# Fitting a nanobody to ABC-three component system middle component 6

A surface that mixes nonpolar side chains with polar ones poses a double problem: a binder must shield the former from water while supplying partners for any of the latter that it buries. The largely helical site considered here, on ABC-three component system middle component 6 from Acinetobacter, has this mixed character. No binder described here was made or assayed, and all structures and binding effects were computed.

Target sequence: MLILTERNPETSLYYLGSEILKILSEQDGDLYLSEIYKLISKKNIIGLNRVILSLDWLFMIGLVEESEQGKITLCT

Starting nanobody: QVKLQQSGGGLVQPGGSLRLSCAASESIPFPPSEGWYRQAPGNQRELVATIPRNGKPHYADSVKGRFTISRDNAKNTVYLQMNNLEPGDTAVYYCNLIALDISLDLLGYWGQGTQVTVSS

Predicted starting complex, target first:
Amino acid sequence: MLILTERNPETSLYYLGSEILKILSEQDGDLYLSEIYKLISKKNIIGLNRVILSLDWLFMIGLVEESEQGKITLCT
Amino acid sequence: QVKLQQSGGGLVQPGGSLRLSCAASESIPFPPSEGWYRQAPGNQRELVATIPRNGKPHYADSVKGRFTISRDNAKNTVYLQMNNLEPGDTAVYYCNLIALDISLDLLGYWGQGTQVTVSS
């Protein structure tokens, strides 16, 4: 994913990325995208596309990976 | 407080090569990733390459096969080797280090930027 917005996308990605990592850490395991979206939506007004973009960024920087079952897992 | 010091930019002819360096002032515990971004005038900043601690480097499609990112852990330095440069590679290049703190908050550190100019 490229950072292509005129807003400060690094700030938004950092915040949303941190929230995703905390969710993964707290849930003691791997989560599907739908589960991550459901949990993050409890605290944030956010569309699914933004969550997908943040996850793509986390994949590219090596903080998450996809498990064999298609779940998303923390790589820290 | 981490400082990132960049070096290695400049003016080069098309087809030429440059190597960018980015030295961190100290080792950061649990650094998850380092990378290079670039911004041409009138454009948004775009990802060029990342080198995650425990994975393979990722490259933008426009630079695959021409650019190589690497890391020297002993020197706390990340490099970007840029070969076969094109005028479209002209931009200010920024190195970036992304770290996690103990609370899983992402922290970003940026270098000062270095101009790369590929003149036709």

Numbering runs sequentially along each chain rather than following an antibody scheme, and residues are the binder's unless assigned to the target. Each variant was compared with the template, meaning the best design so far.

Initially, CDR3 lay against the target's Tyr14, Gly17, Ser18, Leu21, Lys22 and Trp57. CDR1 and CDR2 met the target's stretch from Met60 to Leu63, and framework residues touched its N-terminal segment.

## CDR3 and the target's Lys22

For binding to the target, R53K/L104N was predicted to be detrimental. Arg53 in CDR2 had made no lasting contact, whereas Leu104 in CDR3 had rested against target Lys22. The variant could not be placed reliably on the target. A lysine's hydrocarbon stem suits leucine better than a short amide, so position 104 was the likelier cause.

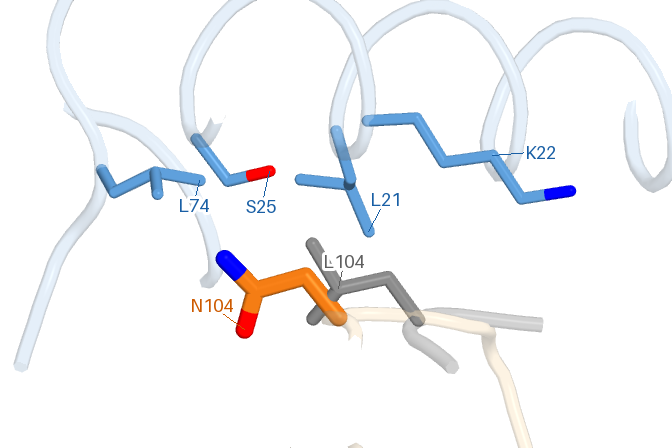
L104N near target Leu21, Lys22, Ser25 and Leu74, with the old side chain gray, the new one orange and target residues blue. Throughout, dashed lines are the polar contacts of just the one model drawn; the text follows the consensus of the predictions, so the two can differ.

In modelled binding, the L104V/D105W variant was impaired, and its position on the target was uncertain. Both original residues had engaged target Lys22, Leu104 through nonpolar contact and Asp105 through a salt bridge. Valine has less reach and tryptophan has no charge, so either edit could have loosened that grip.

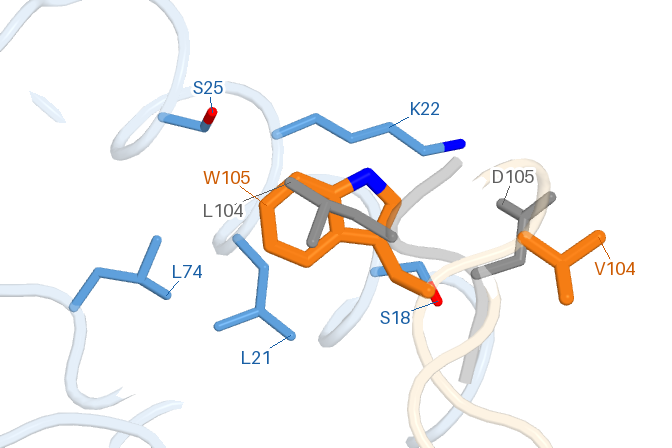
L104V/D105W laid onto the template's pose, near target Ser18, Leu21, Lys22 and Ser25.

## CDR1, CDR2 and the target's Met60 to Leu63

The binder with P32T/S103Q was predicted to outbind the template, and replaced it. Thr32 in CDR1 kept proline's contact with target Leu63, while Gln103 in CDR3, like the serine before it, only grazed target Lys22. Leu100 also gained contact with target Leu63. A small settling of the loops may have helped, but neither edit could be credited separately.

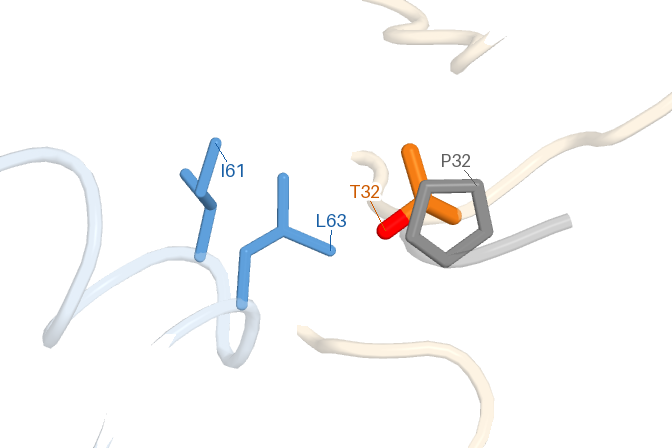
P32T beside target Ile61 and Leu63.

The P52I variant was expected to bind more weakly than the template. Isoleucine touched target Ile61 and Gly62 just as proline had, but His58 lost target Met60 and Leu100 lost target Leu63. Removing proline's backbone constraint may have disturbed the neighbouring contacts in this template.

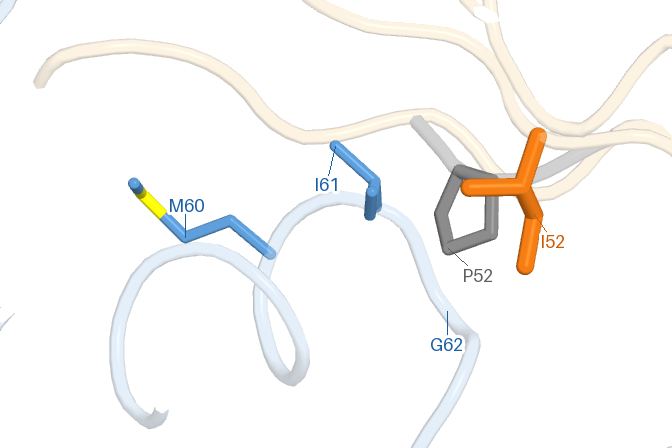
P52I beside target Met60, Ile61 and Gly62.

## CDR2 and CDR3 around the target's nonpolar patch

P52K/L100F/D105L/G108Y was computed to be strongly detrimental to binding, and no dependable arrangement of the complex emerged. These edits put a charge where Pro52 had met target Ile61 and Gly62, enlarged a leucine that had touched target Leu21 and Leu63, and removed the salt bridge to target Lys22. They also added a ring where Gly108 had skimmed target Ile3 and Tyr14. Any of these could have contributed.

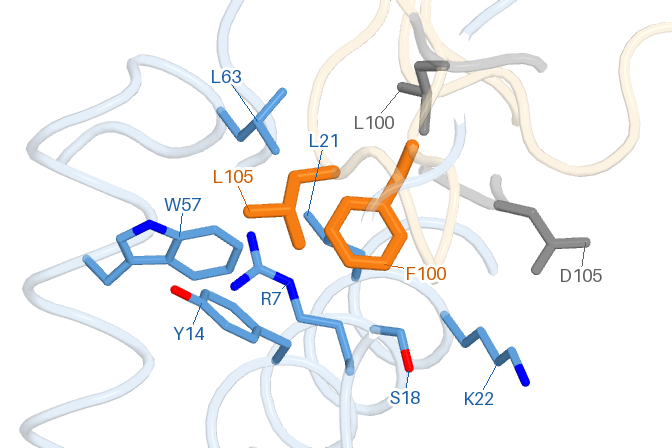
L100F/D105L near target residues including Ser18, Leu21, Lys22 and Leu63.

Predicted binding was impaired in the T50W/I98V variant. Trp50 in CDR2 preserved threonine's hydrogen bond to the backbone of target Met60 and added nonpolar contact with that residue. The shorter Val98 in CDR3 kept target Trp57 but no longer reached target Ile61. Tyr37 also lost a hydrogen bond to target Trp57, while Pro52 and His58 parted from target Gly62 and Met60, respectively. Together, these losses apparently outweighed the gain.

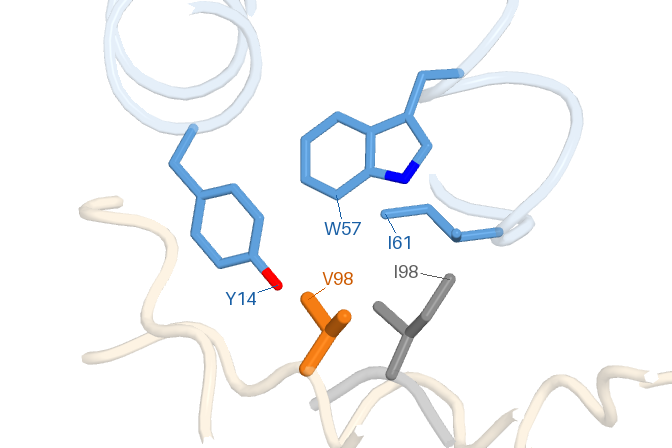
I98V beside target Tyr14, Trp57 and Ile61.

The binder with T50K/L100Y/L104I/Y109F fell far short of the template in the predictions and could not be positioned with confidence. Lysine brought a charge to Thr50's site against target Met60, and tyrosine added polar bulk where Leu100 had met target Leu21 and Leu63. Isoleucine reshaped position 104, which had touched target Lys22 and formed a backbone hydrogen bond to target Ser18. Tyr109 had only brushed target Met1 and Leu2, making its edit the least likely cause.

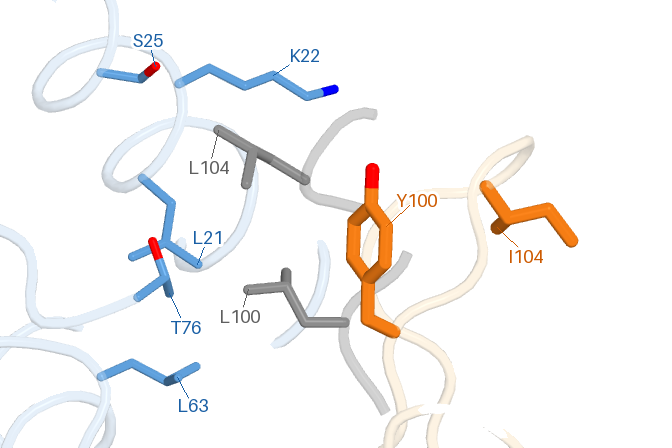
L100Y/L104I laid onto the template's pose, near target Leu21, Lys22, Ser25 and Leu63.

The T32P/P52I/I98V/D105N variant was expected to bind more strongly, and became the template. The restored Pro32 still touched target Leu63, and Ile52 held target Ile61 but not Gly62. Val98 exchanged target Ile61 for Tyr14 while keeping Trp57, and Asn105 replaced the salt bridge to target Lys22 with a hydrogen bond. Meanwhile, the hydrogen bonds from Tyr37 and Thr50 disappeared, as did Leu100's contact with target Leu21.

These contacts did not readily explain the gain. Both P52I and I98V had appeared in weaker-ranked variants, which suggested that their value depended on the surrounding residues. Only the Gln103 edit remained from the previous template.

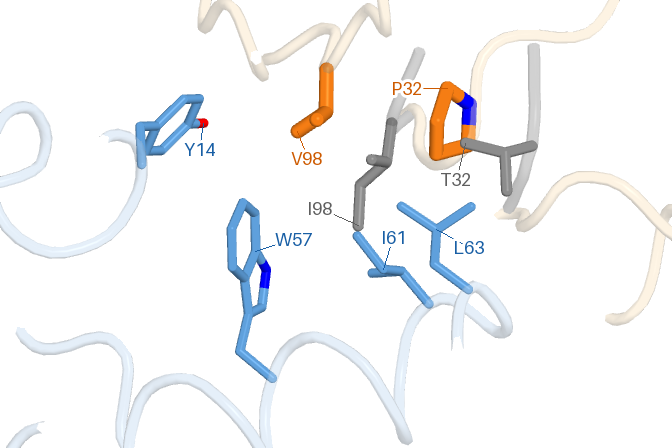
I98V and T32P with target Tyr14, Trp57, Ile61 and Leu63.

## CDR3 and the target's Tyr14 and Trp57

For binding to the target, V98F/L100S was predicted to be severely detrimental, leaving the binding geometry unresolved. Val98 had fitted against target Tyr14 and Trp57, where a phenyl ring may have lacked room. Serine, in turn, could offer little of the nonpolar surface that Leu100 had presented to target Leu63 and Thr76.

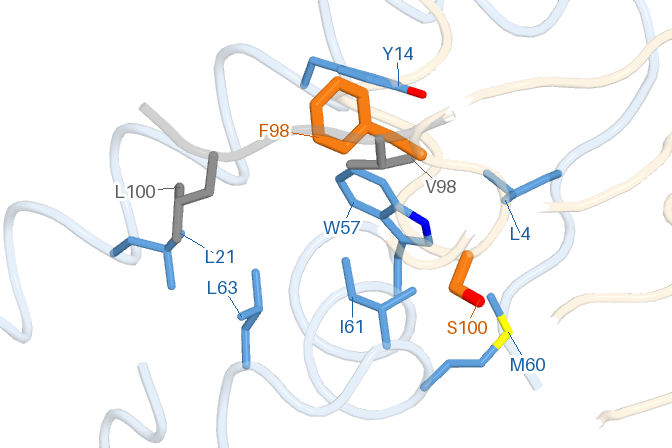
V98F/L100S laid onto the template's pose, near target Tyr14, Leu21, Trp57 and Leu63.

Modelled binding was greatly impaired in the V98L/L106Y variant, which also lacked a trustworthy placement. Leu106 had nestled among target Tyr14, Gly17, Leu21 and Trp57, with its backbone hydrogen-bonded to target Ser18. A helical glycine leaves a shallow hollow that can receive a leucine, but tyrosine's ring and hydroxyl may have overfilled it. Leu98 could have added crowding against the same target aromatic rings.

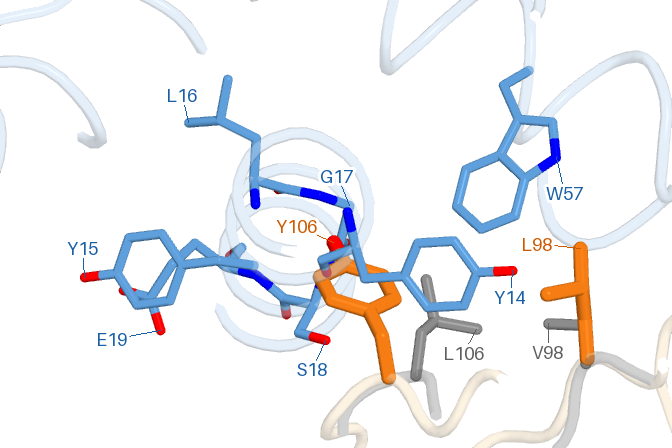
L106Y/V98L laid onto the template's pose, near target Tyr14, Gly17, Ser18 and Trp57.

## The rim of the interface

The binder with Q103E roughly matched the template in predicted binding, and the edit was not kept. Glutamate might have paired with target Lys22, but like glutamine it made only glancing contact. Elsewhere, Arg53 gained a hydrogen bond to the backbone of target Cys75, without evident benefit. Position 103 was probably too exposed for the added charge to matter.

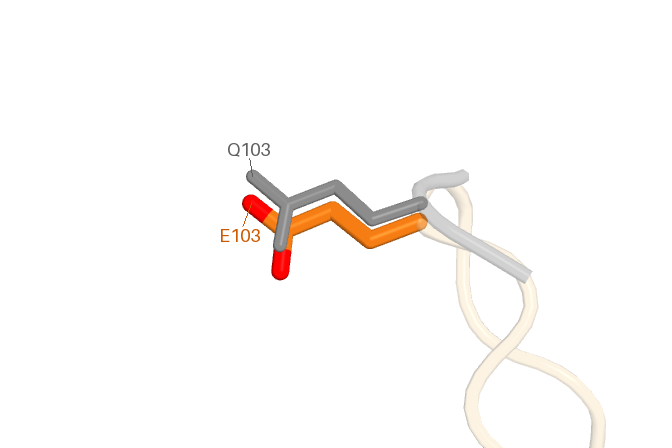
Q103E, with no target residue close enough to be drawn.

The P32N/I52S/I102P/L104F variant was expected to bind less well than the template. Asn32 let go of target Leu63, as did Leu100, and Ser52 scarcely reached target Ile61 and Gly62. Position 102 stayed clear of the target, while Phe104 kept target Lys22 but traded Leu21 for Ser25 and Leu74. Ser33 and Tyr37 gained hydrogen bonds to target Ile61 and Trp57, respectively, and Arg45 formed a salt bridge with target Glu10. These polar additions seemingly failed to repay the lost nonpolar contact.

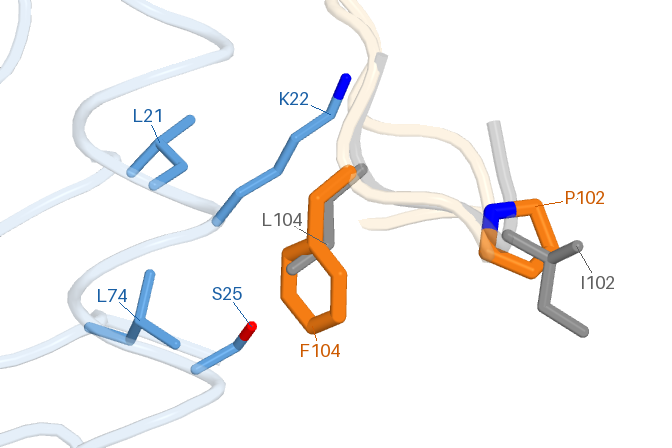
L104F/I102P near target Leu21, Lys22, Ser25 and Leu74.

## The target's Gly17 hollow and the Met60 to Leu63 edge

S33N/L106F was computed to be highly detrimental to binding. Asn33 in CDR1 touched target Ile61, as serine had. Phe106 retained leucine's contacts and extended to target Leu58, Ile61 and Leu63, but the binder shifted on the target. Leu100 moved from target Leu63 to Leu21, and the Leu104 backbone bonded to target Ser18. The ring may have fitted only by displacing the binder, although S33N could have shared the blame.

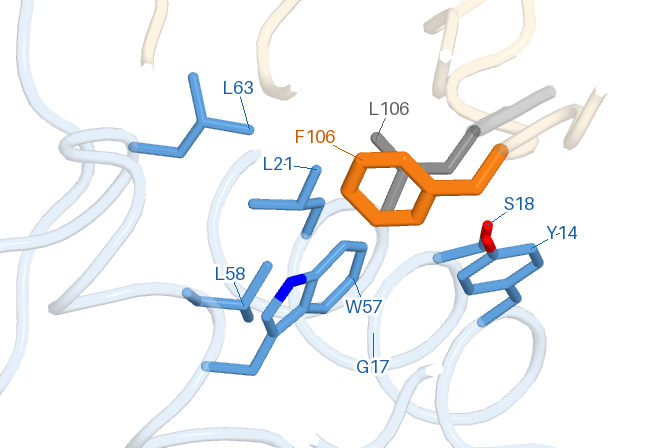
L106F among target Tyr14, Gly17, Ser18, Leu21, Trp57, Leu58 and Leu63.

Predicted binding was impaired in the P32N variant. Asparagine kept the contact with target Leu63 and added a hydrogen bond to the backbone of target Ile61. Tyr37 and Thr50 regained their hydrogen bonds, and Leu100 switched from target Leu63 to Leu21. The contacts did not account for the decline, though the cost of stripping water from an amide beside nonpolar residues might have.

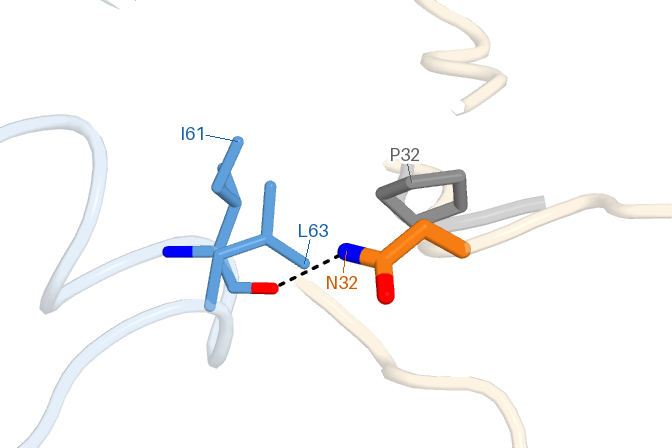
P32N beside target Ile61 and Leu63.

The binder with T50W was predicted to outbind the template, and was carried forward. Thr50 had no stable target contact in this template, whereas tryptophan lay against target Met60 and hydrogen-bonded to its backbone, although Leu100 lost target Leu63. An indole offers both a broad nonpolar face and an NH donor. The earlier decline with T50W/I98V had occurred while threonine still made that bond, so there may have been less to gain then.

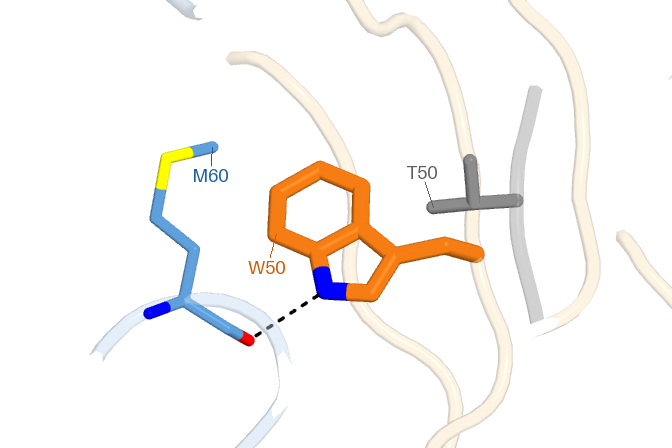
T50W beside target Met60.

The P32I/I52L/V98K/L104G variant was expected to bind far more weakly than the template, and no reliable model of its complex resulted. Positions 32 and 52, previously against target Leu63 and Ile61, stayed nonpolar. The harsher edits were probably lysine, which brought a charge to Val98's place by target Tyr14 and Trp57, and glycine, which removed the side chain covering target Leu21 and Lys22.

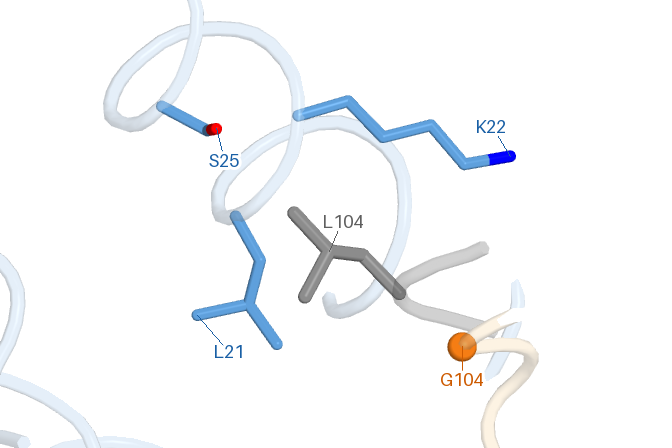
L104G laid onto the template's pose, near target Leu21, Lys22 and Ser25.

For binding to the target, S33R/I52L/L106A/G108N was predicted to be strongly detrimental, and the binder's placement was again uncertain. Ser33 and Ile52 had both touched target Ile61, an unpromising partner for arginine, and Gly108 had lain just within reach of target Tyr14. Alanine would have left the hollow over target Gly17 largely empty, a plausible cause that these combined edits could not isolate.

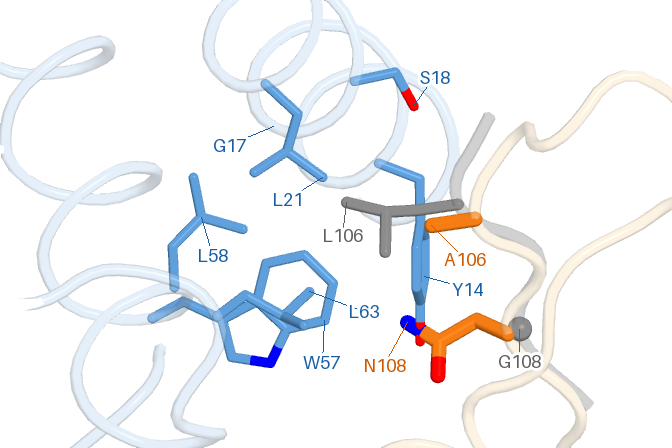
L106A/G108N laid onto the template's pose, near target Tyr14, Gly17, Ser18, Leu21 and Trp57.

## The interface as a whole

The best design carried T50W/P52I/I98V/S103Q/D105N. It was predicted to bind far better than the starting nanobody, and its interface was modelled with confidence.

Final nanobody: QVKLQQSGGGLVQPGGSLRLSCAASESIPFPPSEGWYRQAPGNQRELVAWIIRNGKPHYADSVKGRFTISRDNAKNTVYLQMNNLEPGDTAVYYCNLVALDIQLNLLGYWGQGTQVTVSS

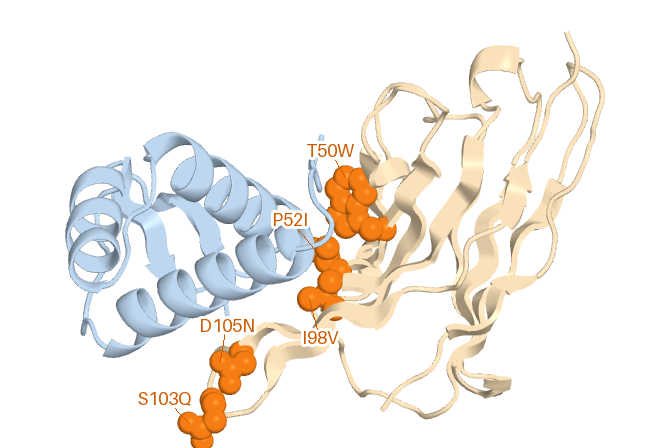
The final complex, with the target pale blue, the binder pale orange and side chains that differ from the start shown as orange spheres.

The predictions favored medium-sized aliphatic side chains in CDR3. Leu106 filled the hollow bounded by target Tyr14, Gly17, Leu21 and Trp57 while its backbone bonded to target Ser18. Val98 met target Tyr14 and Trp57, and Leu104 covered target Leu21 and Lys22. Every variant that replaced Leu100, Leu104 or Leu106 fared worse, though always with other edits present, and Leu100 had no steady contact in the final model. Polar partners completed this face: Asn96 bonded to target Tyr14 and Asn105 to target Lys22, which did not require a salt bridge.

Along the other edge, the models favored tryptophan at position 50 against target Met60, supported by framework Leu47. Ser33 and Ile52 met target Ile61, Pro32 met target Leu63, and framework Trp110 touched target Leu4. The value of the edits at positions 50, 52 and 98 appeared to depend on their neighbours.

The predictions argued against rings or alanine at position 106, large or charged side chains at 98, asparagine at 32, and residues at 105 poorly suited to pairing with lysine. Above all, they favored a close nonpolar fit that preserved the binder's seating, since extra contacts and hydrogen bonds alone did not reliably improve a design.